How does a small protein hold on to a surface that is greasy in one place, polar in the next and charged just beyond? That is the problem posed by immunity protein 50 from Flavobacterium. Its strand from Leu36 to Phe44 offers backbone for pairing, with oily side chains such as Ile38 alongside polar Ser39 and basic Lys43. Around it lie greasy Leu143 and Leu144 and acidic Glu33, Asp97 and Glu142. A binder must match each patch in turn.

Every structure and every effect on binding here is computed by a structure prediction model, not measured, so whether any design really binds is unknown.

Target sequence: MSDLEFALKLIKVKIEEINFKEPDEDFINNFDENFLKISVGLKFSHNLEKEVLTVNLNILYDYQKDDDDIKTSLLDYKGSFDFHIQNLKNLVKIENDSINFPNVILETVAGISISSGRGIIIAKTAGSFVNKFYLPILDTRELLKNDNENNIVE

The starting binder, a 74-residue minibinder, lays its first strand along that target strand. Its sequence: DFELYFRIYFKYPKSLNGLPAKFEEMIIRIRASLRRIERIQRRFRRRGFDAELRDGYLEVIVQPDQKFSLDLIN

A model of the two together, with the target as the first chain:
Amino acid sequence: MSDLEFALKLIKVKIEEINFKEPDEDFINNFDENFLKISVGLKFSHNLEKEVLTVNLNILYDYQKDDDDIKTSLLDYKGSFDFHIQNLKNLVKIENDSINFPNVILETVAGISISSGRGIIIAKTAGSFVNKFYLPILDTRELLKNDNENNIVE
Amino acid sequence: DFELYFRIYFKYPKSLNGLPAKFEEMIIRIRASLRRIERIQRRFRRRGFDAELRDGYLEVIVQPDQKFSLDLIN
């Protein structure tokens, strides 16, 4: 982890949407895990005056056989996670028309949000077919930051 | 007016070989000023990424064998 220190607090968690539908018996009986596809969407937004960084998390489970144009949605979860980050203005770099967050802050809030979303989905889908398939463990450091220093600016 | 969005795709693992999970593809979408997204596009293309300008945003496709850094977006 970098030398950057910051004070972080999870201040709001909201389930924006959670959709899942129990499939019929024929679908379940013919289900092949190799065709189950998972995606994780992360969107970051901020309010510098309130010192808030928000993660909008979207987790999708879709089922699609290799030769089939039809994609079946098994799960669509949307949630938001608000974090208070003390002195956020002093931690970011502002370029003319945009704001740049330190990688460690994005990695940290993404990791917390994904872990929380996994738990929310498990609780909300209890007793359903989709509950059998947990979101896999993810390494947000690897996903959001490449540690290869040799890939730097030309 | 800056937005940063990631979509990360996985096949569901049959076993827990190699934790954590490996992604199949990552899509990055960046909204910013045209000057900034053109600069970011050049950085990504120089590194061999598929980076295309869309209506008001830059879309970058990251394959698992490509090394990505958030510094490219800065």

Round one puts F6N, Y9S and Y12H into the starting design, our first parent. Can smaller or more polar side chains serve along the binder's strand?

Result: the trio is a large predicted loss, and the parent stays. In the parent, binder Phe6 covers target Phe44 and Leu144, Tyr9 rests on Ser39, and Tyr12 sits against Leu36, Ile38 and Phe133. The variant gives no dependable placement for the new residues. Polar Asn6 probably suits that greasy patch poorly, but the three swaps can't be separated.

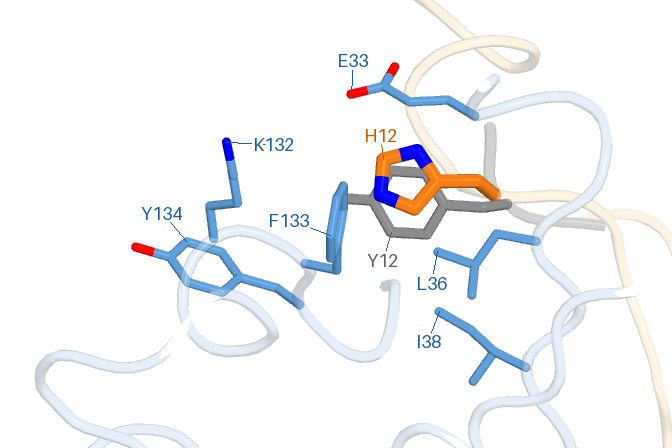
Y12H in close-up, old side chain gray and new one orange, with the target's Glu33, Leu36, Ile38, Lys132, Phe133 and Tyr134 in blue. These views use one predicted model apiece and draw its polar contacts as dashes; the text counts only contacts that most of the models share.

Round two tries R7Y, R35L and K67R on the same parent. What happens when an aromatic ring replaces the charged chain in mid-strand?

Result: the variant comes out behind in the prediction, so the parent stays. Binder Arg7 hydrogen-bonds to target Ser39 and Asn58 and lies over Val40 and Leu60; Tyr7 only grazes Val40 and Gly41. Arg67 gains contacts with Asn146 and Asn148, while position 35 touches nothing steadily in either version. An aromatic ring may be a poor stand-in for a charged, polar chain beside Ser39 and Asn58.

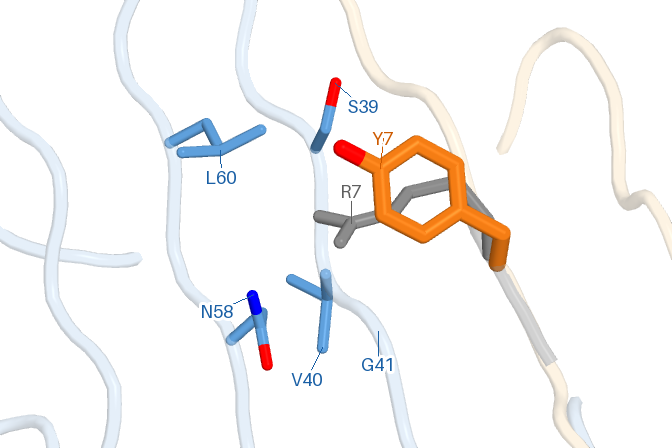
R7Y with the target's Ser39, Val40, Gly41, Asn58 and Leu60.

Round three brings F10Y, K67L and F68Y. Does a hydroxyl matter on a ring that faces oily neighbors?

Result: this is a large predicted loss, and the parent stays. Binder Phe10 packs against target Ile38 and Leu138, and Phe68 against Leu144; Lys67 has no steady partner. The model settles on no reliable pose for the variant, so the new contacts can't be read. The added polarity at position 10 may be unwelcome there, though the round doesn't isolate it.

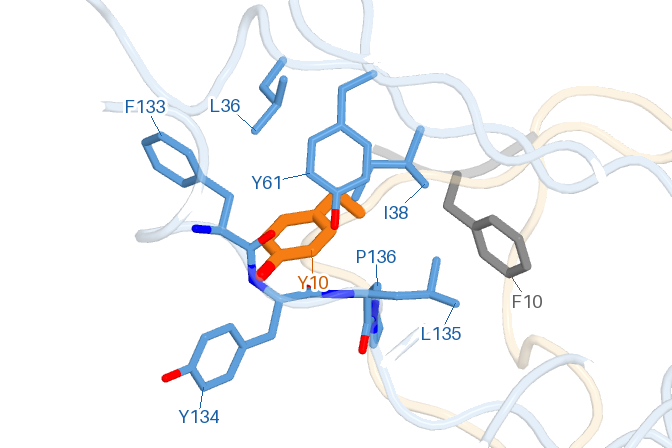
F10Y, laid onto the earlier design's pose, with the target's Leu36, Ile38, Tyr61, Phe133, Tyr134, Leu135 and Pro136.

Round four combines A21M, R36K and F68H. If the positive charge at position 36 is kept, is that enough?

Result: the combination is computed to be strongly unfavorable, and the parent stays. Binder Arg36 forms a salt bridge with target Glu95 and hydrogen bonds with Ser98 and Asn100. Ala21 sits on Pro136 and pairs through its backbone with Ile137, while Phe68 covers Leu144. The variant's own placement is unreliable. Lys keeps the charge but can form fewer hydrogen bonds than Arg, which may contribute.

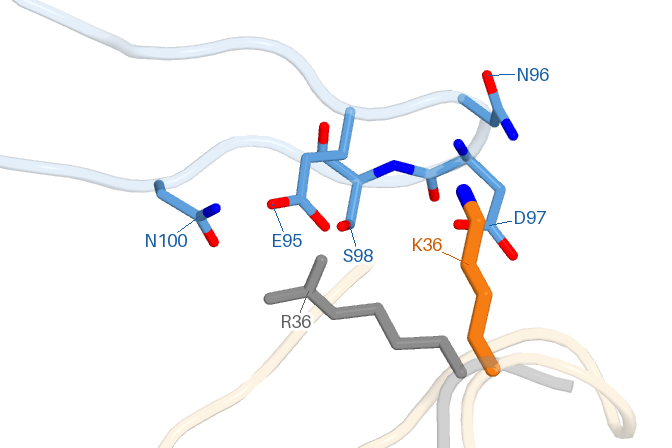
R36K, laid onto the earlier design's pose, with the target's Glu95, Asn96, Asp97, Ser98 and Asn100.

Round five makes F6L, F10V and L70E. How much bulk does the strand need?

Result: the trio is predicted to bind worse, and the parent stays. Leu6 and Val10 keep their backbone pairing with target Leu42 and Ile38, but the side-chain packing of both old Phe residues is gone. Glu70 scarcely meets Asn103, which Leu70 had covered. Binder Tyr12 also loses its pairing with Leu36, although Arg36 gains a salt bridge with Asp97. Val is smaller than Phe, so it probably covers less of the oily surface at position 10.

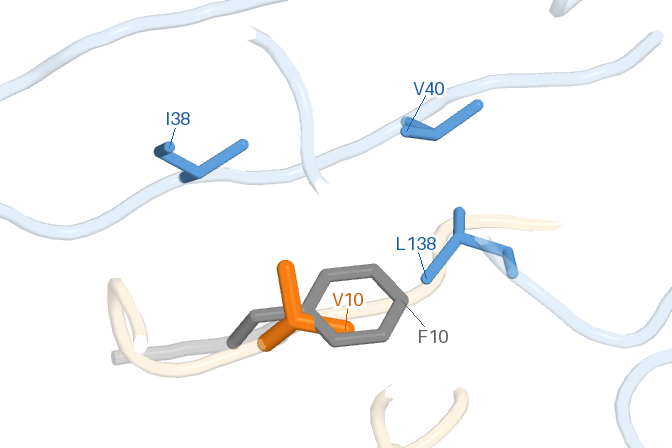
F10V with the target's Ile38, Val40 and Leu138.

Round six tests F6I, K11N and F68W. What can a branched aliphatic, a short amide and a larger ring do at these places?

Result: the variant comes out ahead in the prediction and becomes the new parent, carrying all three swaps. Ile6 keeps the backbone pairing with target Leu42 but loses the packing on Phe44 and Leu144. Asn11 hydrogen-bonds to the backbone of Asn34, where Lys11 made little contact. Trp68 still covers Leu144, and adds hydrogen bonds with the backbones of Leu143 and Asn146. The new polar contact at Asn11 may help, but credit belongs to the set.

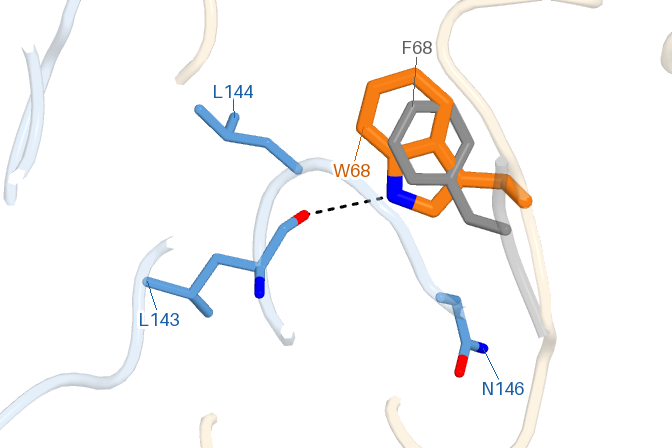
F68W with the target's Leu143, Leu144 and Asn146.

Round seven applies L4E, Y5F and Y12F to this new parent. Will the strand hold its register?

Result: it is predicted to bind worse, and the parent stays. The binder settles in a different pose: Phe12 pairs with target Ile38 instead of Leu36, and Phe5 now packs among Phe44, Ile99 and Phe101. Glu4 lies on Lys43, where Leu4 had touched Phe44. Trading a greasy chain for a charged one near Phe44 may cost something, but the shifted pose blurs any residue-by-residue account.

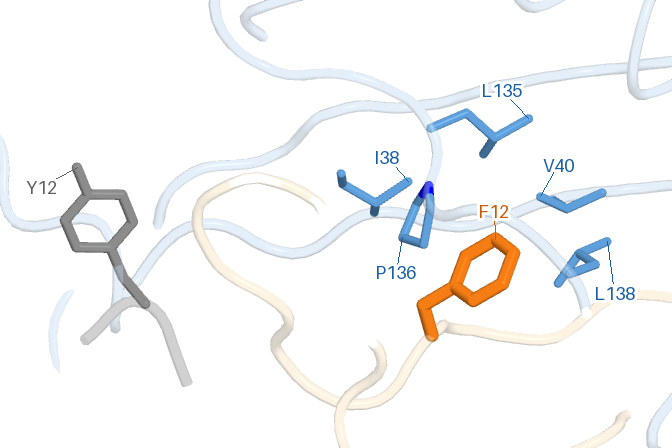
Y12F, with the old binder laid onto the new pose, and the target's Ile38, Val40, Leu135, Pro136 and Leu138.

Round eight takes E3T, M26L and Q66M. Is the charge pair at the strand's start essential?

Result: the prediction barely moves, and the parent stays. Binder Glu3 has a salt bridge with target Lys43; Thr3, being uncharged, only packs there. Leu26 touches Leu143 more lightly than Met26 did, and the backbone hydrogen bond from position 66 to Asn146 disappears. These contacts look weaker, yet they don't explain a level result.

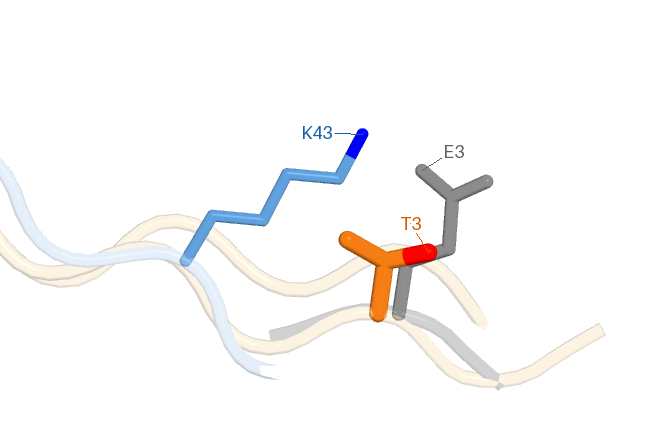
E3T with the target's Lys43.

Round nine brings I6L, I8F and W68F. Are these greasy side chains interchangeable?

Result: the variant is computed to be about level, so the parent stays. Leu6 and Phe8 keep their backbone pairing with target Leu42 and Val40, and Phe8 still packs on Leu143. Phe68 loses the hydrogen bonds of Trp68 and scarcely reaches Leu144. All three swaps preserve greasy character, which may be why the total holds.

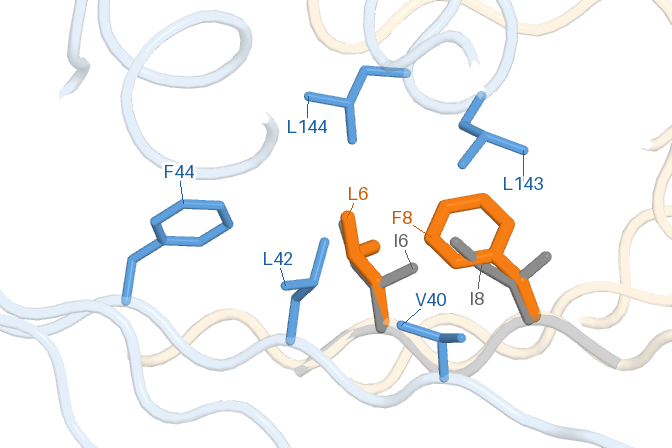
I8F and I6L with the target's Val40, Leu42, Phe44, Leu143 and Leu144.

Round ten sets L4E beside A21I and S33N. Can the edges of the interface take these changes?

Result: this is a predicted loss, and the parent stays. Glu4 pairs by backbone with target Phe44 but no longer packs on it, and Asn33 drops Ser33's hydrogen bond to Asp97. Ile21 packs on Ile137 in place of the old backbone pairing. The pose shifts, and Glu3 loses its salt bridge with Lys43. A charged side chain near greasy Phe44 is a plausible part of the cost.

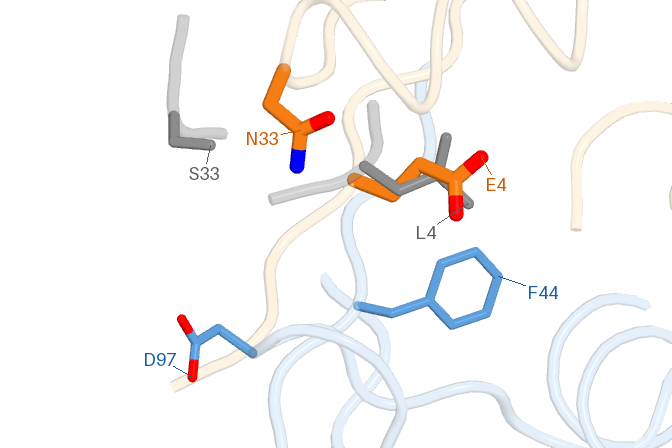
L4E and S33N with the target's Phe44 and Asp97.

Round eleven tries I8F, P13A and N74Q. What do a ring, a smaller turn residue and a longer amide bring?

Result: the trio is predicted to bind better and becomes the parent, with all three swaps carried forward. Phe8 keeps its pairing with target Val40 and covers Leu144 as well as Leu143. Ala13 holds the same contacts with Glu33 and Asn34 as Pro13. Gln74 exchanges a hydrogen bond to Asn100 for others to Asn103 and the backbone of Phe101. The larger greasy ring at position 8 may contribute, but the gain is shared.

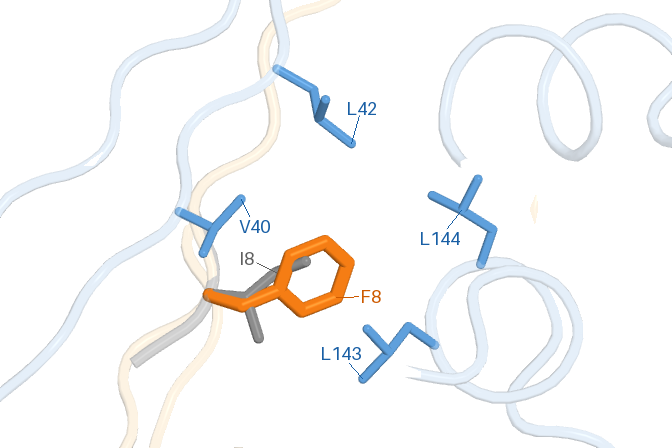
I8F with the target's Val40, Leu42, Leu143 and Leu144.

Round twelve introduces R7W, A21P and K22R. Can packing alone do the work of the mid-strand Arg?

Result: the variant falls behind in the prediction, and the parent stays. Trp7 touches the same target residues as Arg7, from Ser39 to Leu60, but makes none of its hydrogen bonds. Pro21 gives up the backbone pairing with Ile137, and Arg22 loses Lys22's salt bridge with Glu142. The missing polar partners for Ser39 and Asn58 may matter, alongside the other two changes.

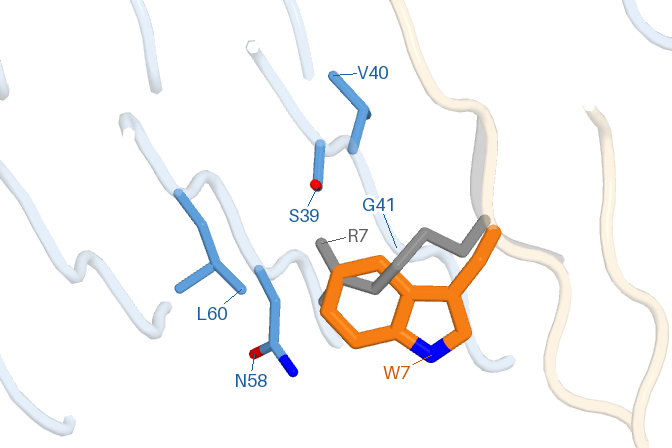
R7W with the target's Ser39, Val40, Gly41, Asn58 and Leu60.

Round thirteen makes Y9E, A13G and L19D. How little side chain is too little, and does charge fit here?

Result: this is a large predicted loss, and the parent stays. Glu9 only brushes target Ser39, which Tyr9 had covered. Gly13 gains a backbone pairing with Glu33 but has no side chain to pack there. Position 19 has no steady contact before or after. Losing the Tyr9 ring is a likely contributor, not a proven cause.

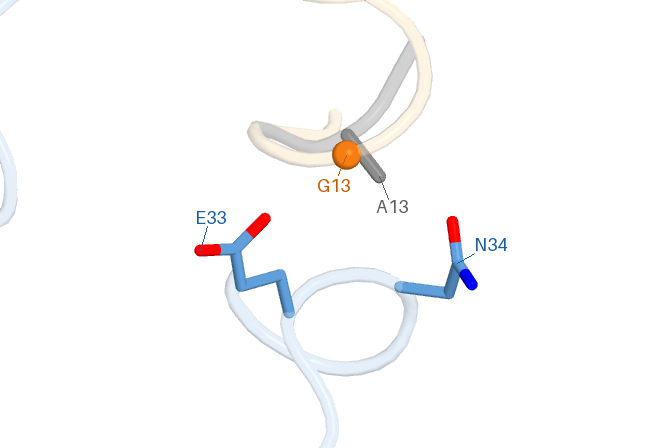
A13G with the target's Glu33 and Asn34.

Round fourteen pairs L4W and R7N with K67T. Could a gain at one end of the strand pay for a change in its middle?

Result: the prediction finds nothing to choose between variant and parent, so the parent stays. Asn7 loses Arg7's hydrogen bonds and most of its packing. Meanwhile Trp4 packs on target Phe44 and Leu106, where Leu4 made only light contact. The large aromatic ring may offset the loss at position 7. Thr67 gives up a faint touch on Asn146 and Asn148.

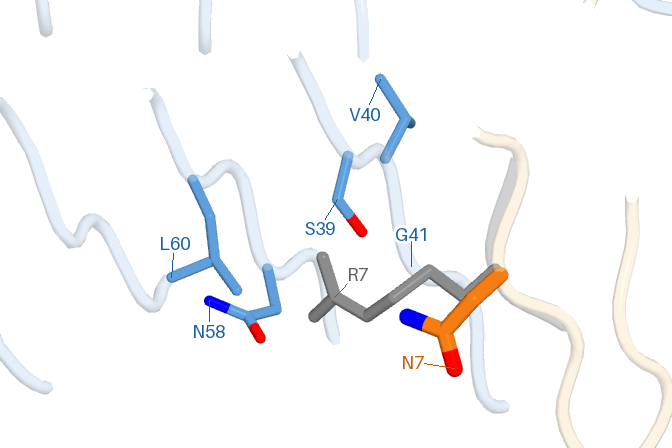
R7N with the target's Ser39, Val40, Gly41, Asn58 and Leu60.

Round fifteen combines A21P, W68F and Q74N. Does the parent depend on its newer loop contacts?

Result: the variant comes out level, and the parent stays. Phe68 still covers target Leu144 but loses the pairing with Asn146. Asn74 packs on Asn100 without Gln74's hydrogen bonds, and Lys22's salt bridge with Glu142 goes too. So many lost contacts would suggest a cost, and the contacts don't explain its absence.

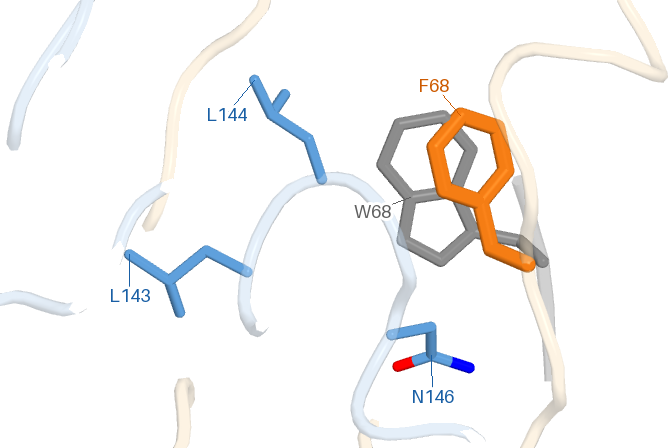
W68F with the target's Leu143, Leu144 and Asn146.

Round sixteen offers F8Y, A13E and L70N. Can polar groups be added around the greasy patch?

Result: there is no real predicted change, and the parent stays. Tyr8 keeps the pairing with target Val40 and hydrogen-bonds to the backbone of Leu143, but leaves Leu144. Glu13 brings a negative charge close to acidic Glu33. Asn70 swaps the packing of Leu70 on Asn103 and Leu106 for contacts with Asn148, Asn150 and Asn151. The new polar contacts may balance that like-charge clash.

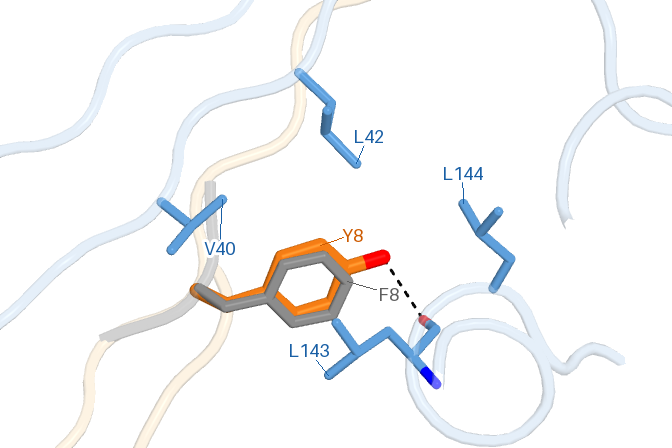
F8Y with the target's Val40, Leu42, Leu143 and Leu144.

The best design is therefore the parent set in round eleven, predicted to bind better than the start, from which it differs by F6I, I8F, K11N, P13A, F68W and N74Q. Its sequence: DFELYIRFYFNYAKSLNGLPAKFEEMIIRIRASLRRIERIQRRFRRRGFDAELRDGYLEVIVQPDQKWSLDLIQ

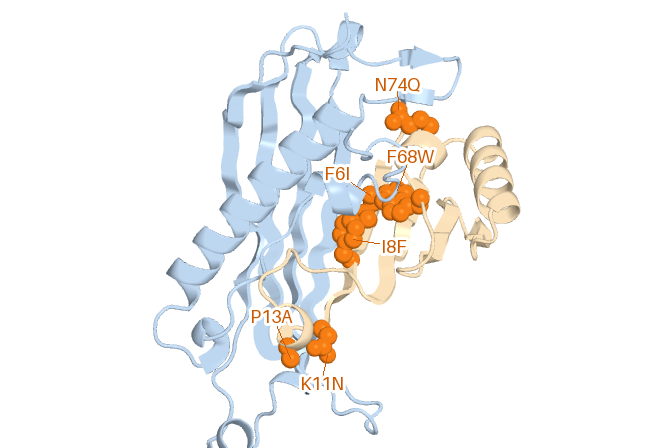
The whole final complex, target pale blue and binder pale orange, with the side chains that differ from the start as orange spheres.

What, then, do the predictions favor against this target? First, a binder strand paired with Leu36 to Phe44. At position 6 they accept Ile or Leu, while Asn appears only in a losing set. Position 8 tolerates Ile, Phe or Tyr over Leu143. Position 10 favors Phe, since Tyr and Val both sit in losing sets, and Tyr is the safer choice at 9 and 12.

At position 7, Arg suits Ser39 and Asn58, and aromatic replacements fall behind; Asn comes out level, but beside L4W. Position 4 is better greasy or aromatic than acidic. At the edges, keeping Arg36 near Ser98 and Asn100 and Ser33 near Asp97 is prudent, though neither is tested alone. Position 68 takes Trp or Phe over Leu144, whereas Tyr and His appear only in heavy losses. Position 13 accepts Ala, and even Glu without a net loss, but Gly only in a losing set.

What is best avoided is acid beside Phe44, lost rings along the strand, and trust in any single contact: several vanish here at no predicted cost. Because swaps always come in threes, each of these lessons is a lead to test alone.